Fitting a small binder to a Pantoea cupin

A surface that mixes greasy side chains with histidines, charges and exposed backbone poses a chemical problem: a binder must cover the nonpolar parts without leaving the polar ones stripped of water and unpaired. The site on this cupin domain-containing protein from an unclassified Pantoea was such a surface, built from strands and loops. All structures and binding effects here were computed, not measured, and may be mistaken.

The target sequence: MANAELIPNKGSDKIEHKLVLQSGAAWNKQSYEAYLQGKPLISVMRMSLPPVTELPWHTHAIPNTAYVLSGQLTIENKNTGVTYRAKAGEAINETVNSAHRGYTSELGAELVFFTQELKVRSFQNLCLERNLNIRP

The starting 82-residue minibinder: SEPRLTLEIGRTDNGTYFKIRDEQYGDVVIGPSLDIERLERIAEFIEEIIENNPFGNVAVILLMIAFAYTRFLIRKKERAAQ

In silico complex, binder last:
């Protein structure tokens, strides 16, 4: 039980700061409409992506912000084919209501996602609506 | 209210399974599977539902992880078959 007990911050001998991202718009400059209404549920998720990894096409209606801890992440819009690349120390606001995906180079990526949540529709009902037999 | 979906990745002698839990409506289990064709169908299913369905962001992220791991398993099996 000796790992991670004491890990000093070796990066600075004084208080420093940097504004990494402050925006009301996605990376493609499409403005977000308004703050979400409802009881907030904020999530922070860390994700490690291997080199040369492609994530699936997806959409979401709620803004999602990614911070790149290390490596490199490219975001691609499905309809336009336009890409945006973020590297270590950078953040990106994802588009909403537009299909997109991320992928990594040989560097891979370590990411942190910041988001608000709302109630999720039932995944089981979606499986029934799609008429898919996914249980063995 | 709390998050609705969680993801569990587990292993049996018959392969890897994913359990997607909706705390209100119960669990959906995918797998276990060692079969490349079933794994490809699982990956296609995950992509289709998250491309066209506005889930909450955490749920989409969890399903992206399941997709990436499924693709990893497919490539591992393809490499072993060569």
């Amino acid at each position: 039980m000796a790992n991670a007990e004491l890990i000093p911050n070796k990066g600075s001998d004084k208080i420093e700061h940097k504004l990494v991202l402050q925006s009301g718009a996605a990376w493609n400059k499409q403005s977000y409409e308004a703050y979400l209404q409802g009881k907030p549920l904020i999530s922070v998720m860390r994700m490690s992506l291997p080199p040369v990894t492609e994530l699936p096409w997806h959409t979401h209606a709620i803004p999602n912000t990614a911070y790149v801890l290390s490596g490199q992440l490219t975001i691609e819009n499905k309809n336009t084919g336009v890409t945006y690349r973020a590297k270590a120390g950078e953040a990106i606001n994802e588009t909403v209501n537009s299909a997109h995906r991320g992928y990594t180079s040989e560097l891979g990526a370590e990411l942190v996602f910041f988001t608000q949540e709302l109630k999720v529709r039932s995944f089981q009902n979606l499986c029934l609506e799609r008429n898919l037999n996914i249980r063995p | 209210s709390e998050p609705r979906l969680t993801l569990e990745i587990g292993r049996t002698d018959n392969g890897t399974y994913f359990k997607i839990r909706d705390e209100q409506y119960g669990d959906v289990v995918i797998g276990p599977s060692l079969d490349i064709e079933r794994l490809e169908r699982i990956a296609e299913f995950i992509e289709e539902i998250i491309e066209n369905n506005p889930f909450g962001n955490v749920a989409v992220i969890l399903l992206m992880i399941a997709f990436a791991y499924t693709r990893f398993l497919i490539r591992k099996k393809e490499r072993a078959a060569q």

Below, spelled-out residues belong to the binder, and three-letter names belong to the target unless marked otherwise. Each variant was made from the best design so far and compared with it.

The first variant changed glutamate 47 to lysine and phenylalanine 72 to leucine. The glutamate, in helix 1, had packed against Pro56 and Trp57 and hydrogen-bonded to the latter's backbone; the phenylalanine, in helix 2, had no lasting contact. The pair came out ahead in the prediction and was kept. The binder shifted, losing its backbone bonds to Thr59, and lysine 47 touched only Pro56. Leucine 72 now met Pro50, however, and arginine 75 bonded to the backbone of Pro51 and Val52, so better seating of helix 2 may have outweighed the losses.

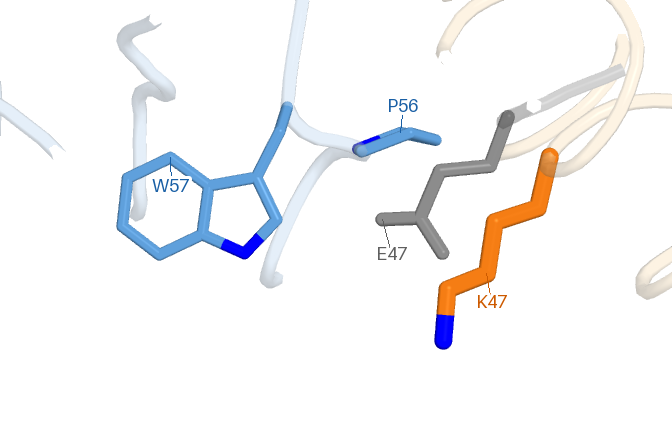
Glutamate 47 to lysine near Pro56 and Trp57, with the old side chain gray, the new one orange and target residues blue. Here and below, any dashes link polar atoms that lie close in one sampled model; the text counts only contacts that most of the models share.

Next came glycine 56 to serine, valine 58 to arginine and isoleucine 65 to serine. The loop glycine had grazed Glu117; in helix 2, the valine had contacted Met45 and Glu117, and the isoleucine Met47. These changes were predicted to stabilize the complex and were carried forward. Both serines made only glancing contact, arginine 58 lay against Met45, and asparagine 57 gained Asn64 as the pose moved. A positive charge near Glu117 could have helped, although no salt bridge appeared and no change was isolated.

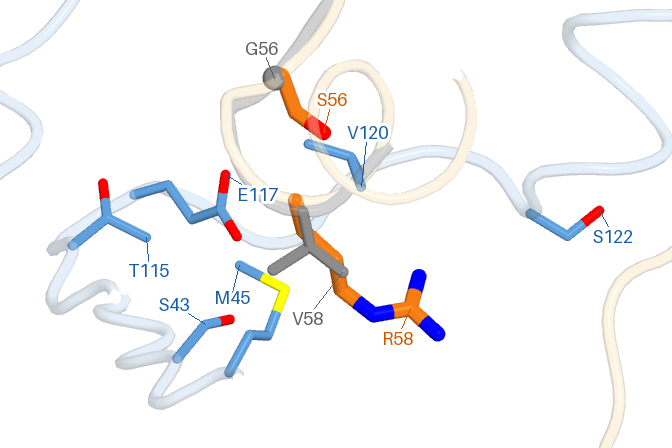
Valine 58 to arginine and glycine 56 to serine, near Ser43, Met45, Thr115 and Glu117.

The third variant combined glutamate 44 to alanine, leucine 62 to glutamate and phenylalanine 67 to tyrosine. Only the phenylalanine had held steady contacts, with Leu55 and Pro56. This design came out ahead in the prediction and became the best so far. In its adjusted pose, alanine 44 remained clear of the target, tyrosine 67 stayed on Pro56, and glutamate 62 reached Met45. Glutamate's methylenes can cover a methionine while its charge stays in water, one possible source of the gain.

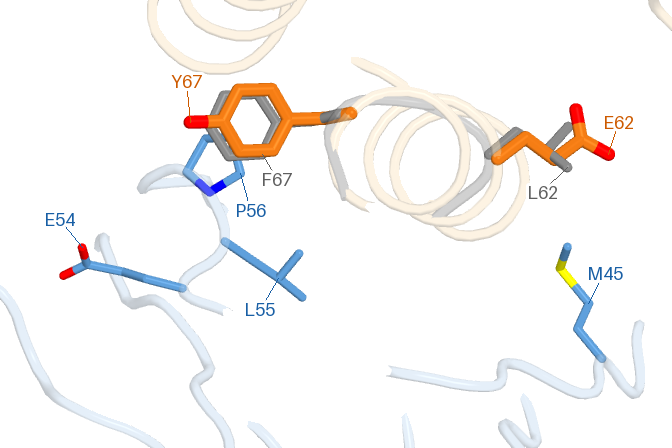
Phenylalanine 67 to tyrosine and leucine 62 to glutamate, with Met45, Glu54, Leu55 and Pro56.

Aspartate 35 to serine, in a loop off the interface, was paired with methionine 64 to leucine, where helix 2 rested on Leu55 and His58. The prediction hardly moved, and neither was kept. Leucine preserved both contacts and added Pro56, suggesting that either nonpolar side chain could fill this space.

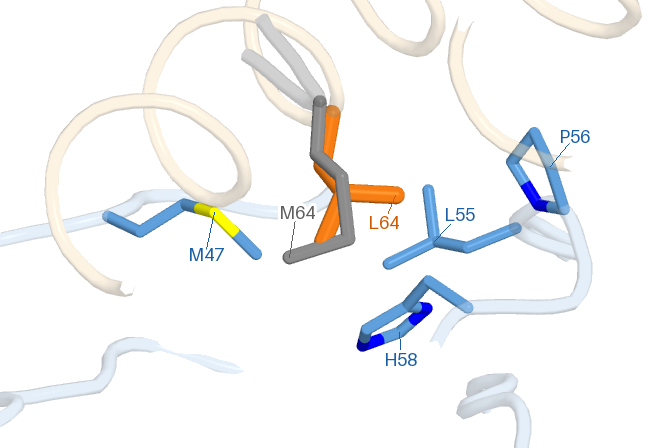
Methionine 64 to leucine among Met47, Leu55, Pro56 and His58.

Another variant changed arginine 4 to phenylalanine, valine 60 to threonine and tyrosine 67 to leucine. The arginine, in strand 1, had lain along Arg130 and Asn131, hydrogen-bonding to the latter; the valine had touched His58 and the tyrosine Pro56. It fell far behind in the prediction. Threonine and leucine retained those partners, but phenylalanine 4 only brushed Ile134, and lysine 47 slipped off Pro56. Losing the arginine's polar contact or the tyrosine's broad ring could each have been costly.

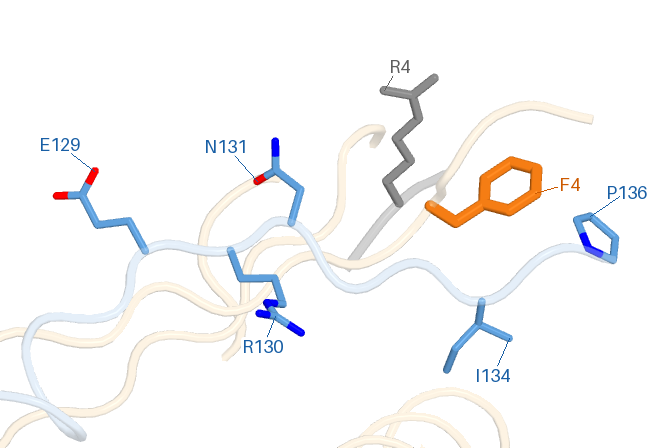
Arginine 4 to phenylalanine near Glu129, Arg130, Asn131 and Ile134.

Glutamate 2 to tryptophan, leucine 5 to glutamate and asparagine 53 to serine followed. The leucine had packed on Leu132 and paired backbones with Arg130, while the other two skimmed the target's C-terminal stretch. The predicted outcome was level, so the best design stood. Strand 1 slid, with glutamate 5 bonding to Asn131 and leucine 7 pairing with Asn131 and Asn133, apparently an equivalent arrangement.

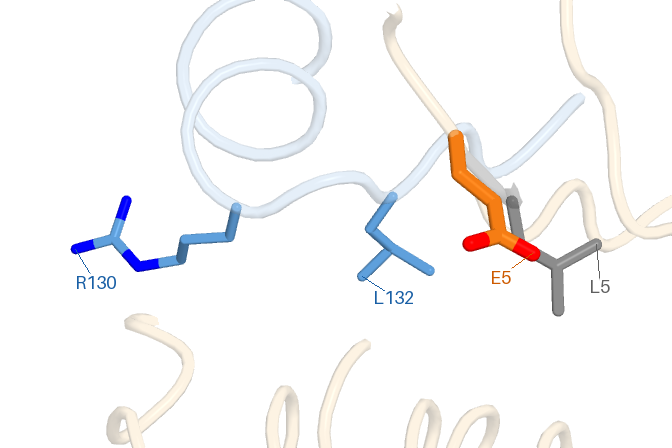
Leucine 5 to glutamate beside Arg130 and Leu132.

Proline 3 to lysine was tried with arginine 41 to methionine and isoleucine 50 to serine. The proline had no regular partner; in helix 1, the arginine had touched Ile134 and the isoleucine Pro56. The set was predicted to destabilize the complex severely, and no reliable binding arrangement emerged. A small polar serine would cover Pro56 poorly, but that explanation remained a guess.

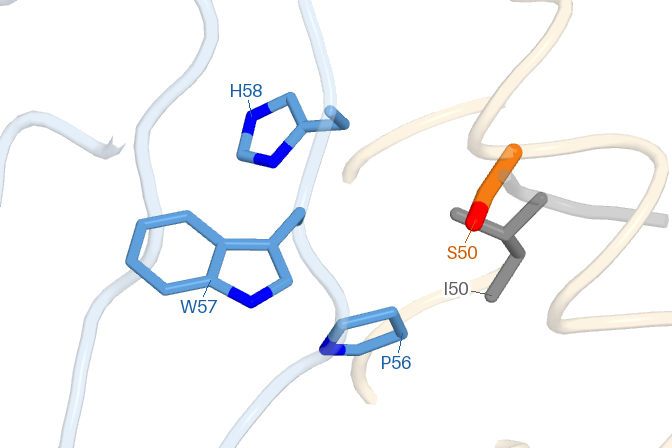
Isoleucine 50 to serine near Pro56, Trp57 and His58.

Valine 60 to threonine, at the His58 contact, returned alongside threonine 16 to proline, away from the target in strand 2. This variant tied in the prediction and was set aside. Threonine, shaped much like valine, still met His58, so it probably did not cause the earlier large loss by itself.

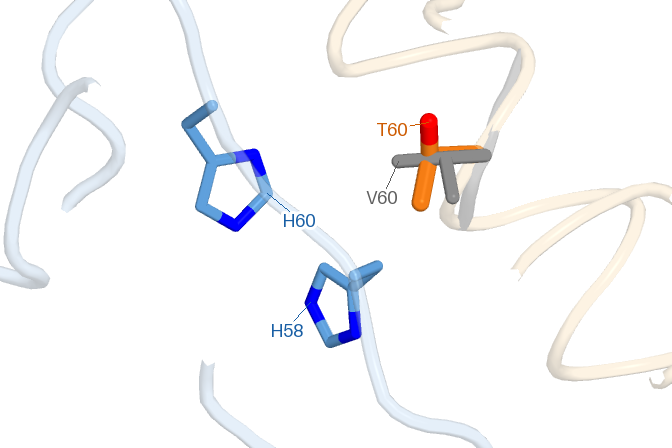
Valine 60 to threonine beside His58 and His60.

Helix 1 then received glutamate 37 to aspartate and glutamate 48 to aspartate. Only the second had approached the target, lightly, at Arg130 and Leu132. Predicted binding was essentially unchanged. Neither aspartate made steady contact, as might be expected of peripheral acids.

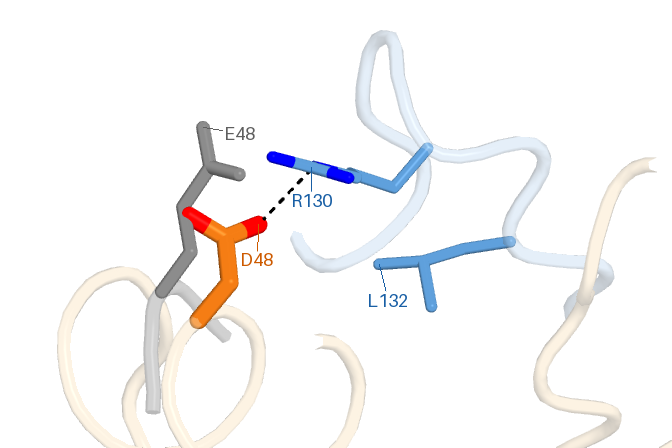
Glutamate 48 to aspartate near Arg130 and Leu132.

In strand 1, leucine 5 to valine, threonine 6 to valine and isoleucine 9 to valine replaced residues that had packed on Leu132, Glu129 and Leu126, respectively. The result was another draw in the prediction. Valine 5 held Leu132 without the backbone bond to Arg130, valine 6 brushed Asn125 and Leu126, and valine 9 lost contact. The strand seemed to have several comparable placements.

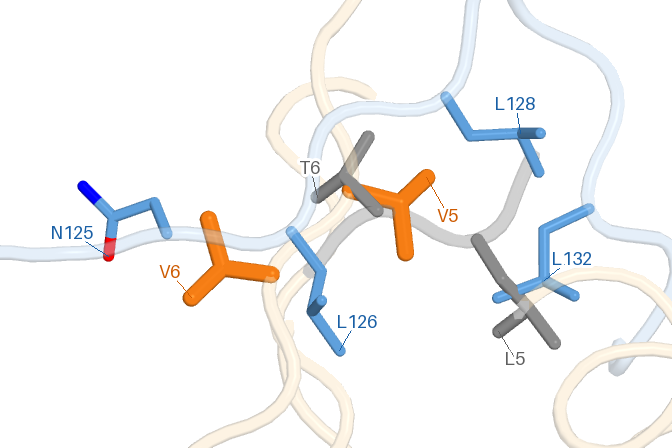
Leucine 5 to valine and threonine 6 to valine near Asn125, Leu126, Leu128 and Leu132, with the old binder overlaid on the new pose.

Arginine 58 to histidine, tyrosine 67 to phenylalanine and arginine 75 to serine all fell in helix 2. The originals had engaged Met45 and Glu117, Pro56, and the backbone of Pro51 and Val52, respectively. The variant came out far behind in the prediction, with no trustworthy pose. Serine could hardly span arginine 75's reach, though disturbing three contacts at once left the cause open.

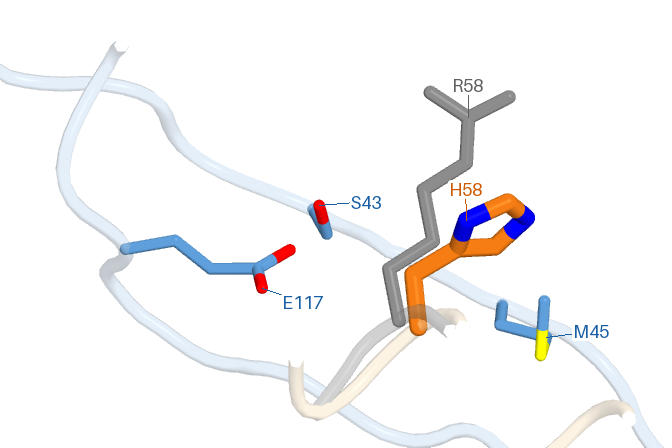
Arginine 58 to histidine near Ser43, Met45 and Glu117.

Isoleucine 9 to tyrosine accompanied asparagine 57 to serine. The isoleucine had lain on Leu126, and the asparagine had hydrogen-bonded to His60, Thr115 and the backbone of Ile62 and Pro63. Together they were predicted to destabilize the complex. Tyrosine found Leu128, but serine merely grazed Glu117. The lost network was the likelier cause, since an amide both donates and accepts hydrogen bonds at a distance that serine cannot reach.

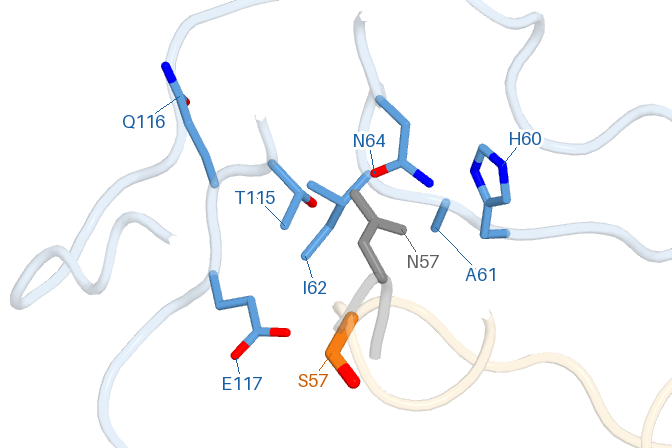
Asparagine 57 to serine among His60, Ile62, Asn64, Thr115 and Glu117.

The next set was arginine 11 to histidine, arginine 58 to asparagine and leucine 72 to valine. Arginine 11 had skimmed Ser122 and Asn125, arginine 58 had contacted Met45 and Glu117, and the leucine Pro50. In the prediction this one came out behind. Histidine 11 lost touch, yet valine kept Pro50, and asparagine 58 kept its partners while adding hydrogen bonds to Ser43 and Glu117. The contacts did not explain the loss; removing two positive charges may have mattered.

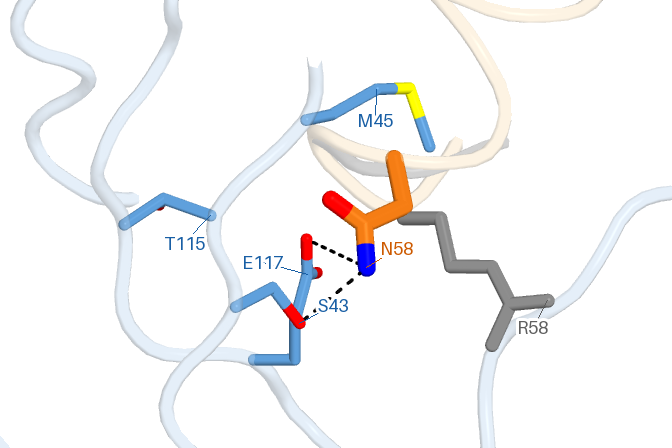
Arginine 58 to asparagine with Ser43, Met45, Thr115 and Glu117.

Proline 3 to alanine, at a position without steady contact, was combined with glutamate 48 to aspartate, at the fringe of Arg130 and Leu132. The prediction showed no clear difference. Neither new residue engaged the target, and a new bond from glutamate 51 to the Trp57 backbone brought no evident benefit.

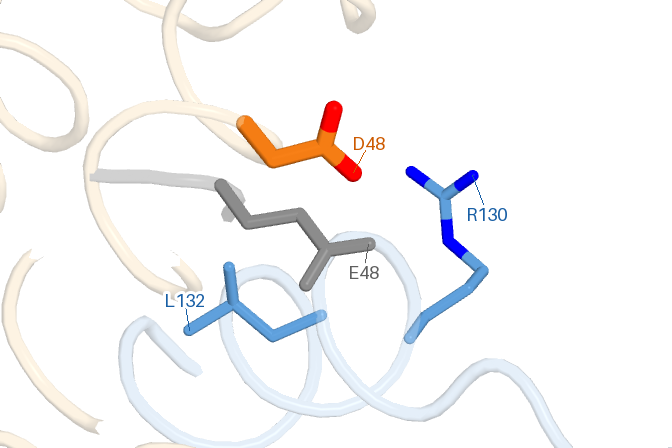
Glutamate 48 to aspartate, shown with Arg130 and Leu132.

Glutamate 48 to aspartate appeared again, with threonine 6 to leucine and serine 65 to alanine. The threonine had rested on Glu129, and the serine had just reached Met47. This too finished even in the prediction. Leucine 6 moved onto Asn131 and Leu132, probably trading one modest contact for another, while alanine still only grazed Met47.

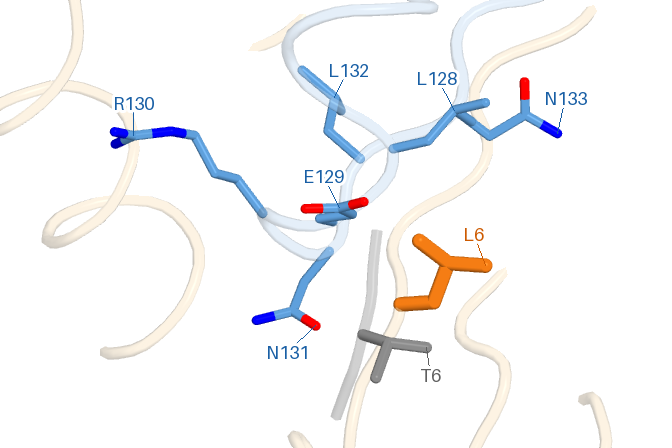
Threonine 6 to leucine along the stretch from Leu128 to Asn133.

Arginine 4 to lysine, serine 56 to glycine and tyrosine 67 to phenylalanine altered the contacts with Arg130 and Asn131, the edge of Glu117, and Pro56, respectively. The combination was predicted to destabilize the complex greatly, and no dependable pose was found. Lysine lacks arginine's flat, branched donor group, and phenylalanine lacks the hydroxyl. Either might have mattered, although earlier designs had docked with phenylalanine 67 and glycine 56.

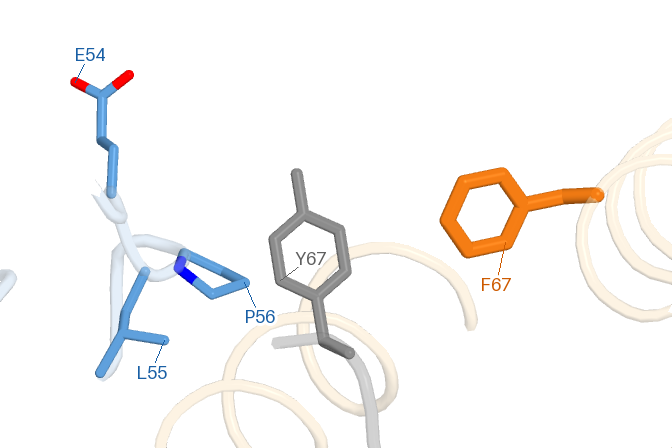
Tyrosine 67 to phenylalanine near Glu54, Leu55 and Pro56, with the variant overlaid on the earlier pose.

Glutamate 2 to valine came with leucine 5 to alanine and arginine 41 to valine. The glutamate had brushed Leu132 through Ile134, the leucine had engaged Arg130 and Leu132, and the arginine Ile134. The variant neither gained nor lost in the prediction. Valine 2 settled on Arg130, and alanine 5 and valine 41 on Leu132, so rearrangement apparently compensated for the smaller side chains.

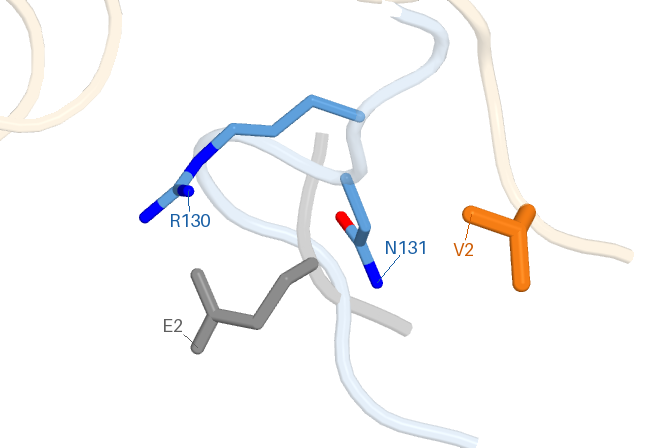
Glutamate 2 to valine near Arg130 and Asn131, with the old binder overlaid on the new pose.

Leucine 7 to phenylalanine was paired with phenylalanine 45 to tyrosine. The leucine had paired backbones with Leu128, and the phenylalanine had packed on Arg130 and Leu132. Predicted stability stayed about the same. Both new residues lost steady contact, but serine 65 settled on Met47 and tyrosine 67 on Leu55, perhaps offsetting that.

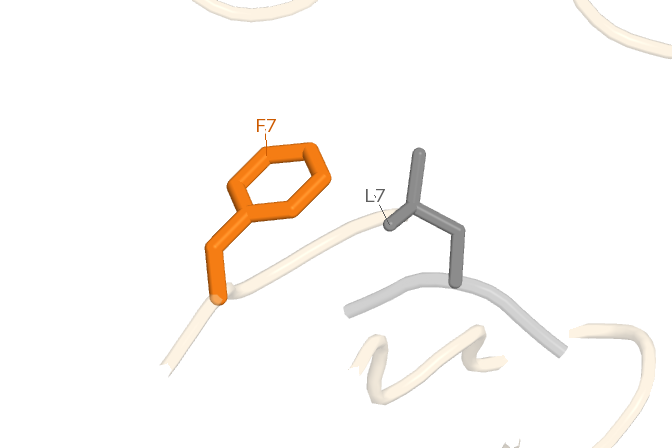
Leucine 7 to phenylalanine, with the old binder overlaid on the new pose and no target residue near enough to draw.

The best design overall was therefore the third variant, carrying the changes of the first three. It came out far ahead of the start in the prediction, with a confidently modelled interface.

Its sequence: SEPRLTLEIGRTDNGTYFKIRDEQYGDVVIGPSLDIERLERIAAFIKEIIENNPFSNRAVIELMSAYAYTRLLIRKKERAAQ

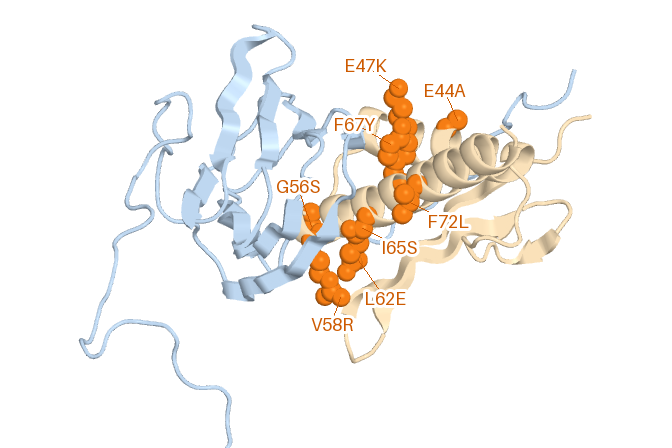
The final complex, with the target pale blue, the binder pale orange and side chains differing from the start as orange spheres.

For this target, the predictions favored an interface carried mainly by helix 2. On the binder, that meant the amide of Asn57 bonding to His60, Thr115 and nearby backbone; nonpolar Ile61 over the target's Met45 and Phe113; and methionine or leucine at 64 against its Leu55 and His58. The binder's Ile50 and Tyr67 covered the target's Pro56, its Leu72 met Pro50, and its long Arg58 and Glu62 lay over Met45. Arginines at binder positions 4 and 75 supplied hydrogen bonds at the flanks.

The predictions argued against shortening positions 50, 57, 58 or 75, or replacing arginine 4 or tyrosine 67, though each warning came from combined changes. They tolerated considerable variety at binder positions 5, 6 and 48, and contacts rearranged along the target's C-terminal stretch brought no predicted gain.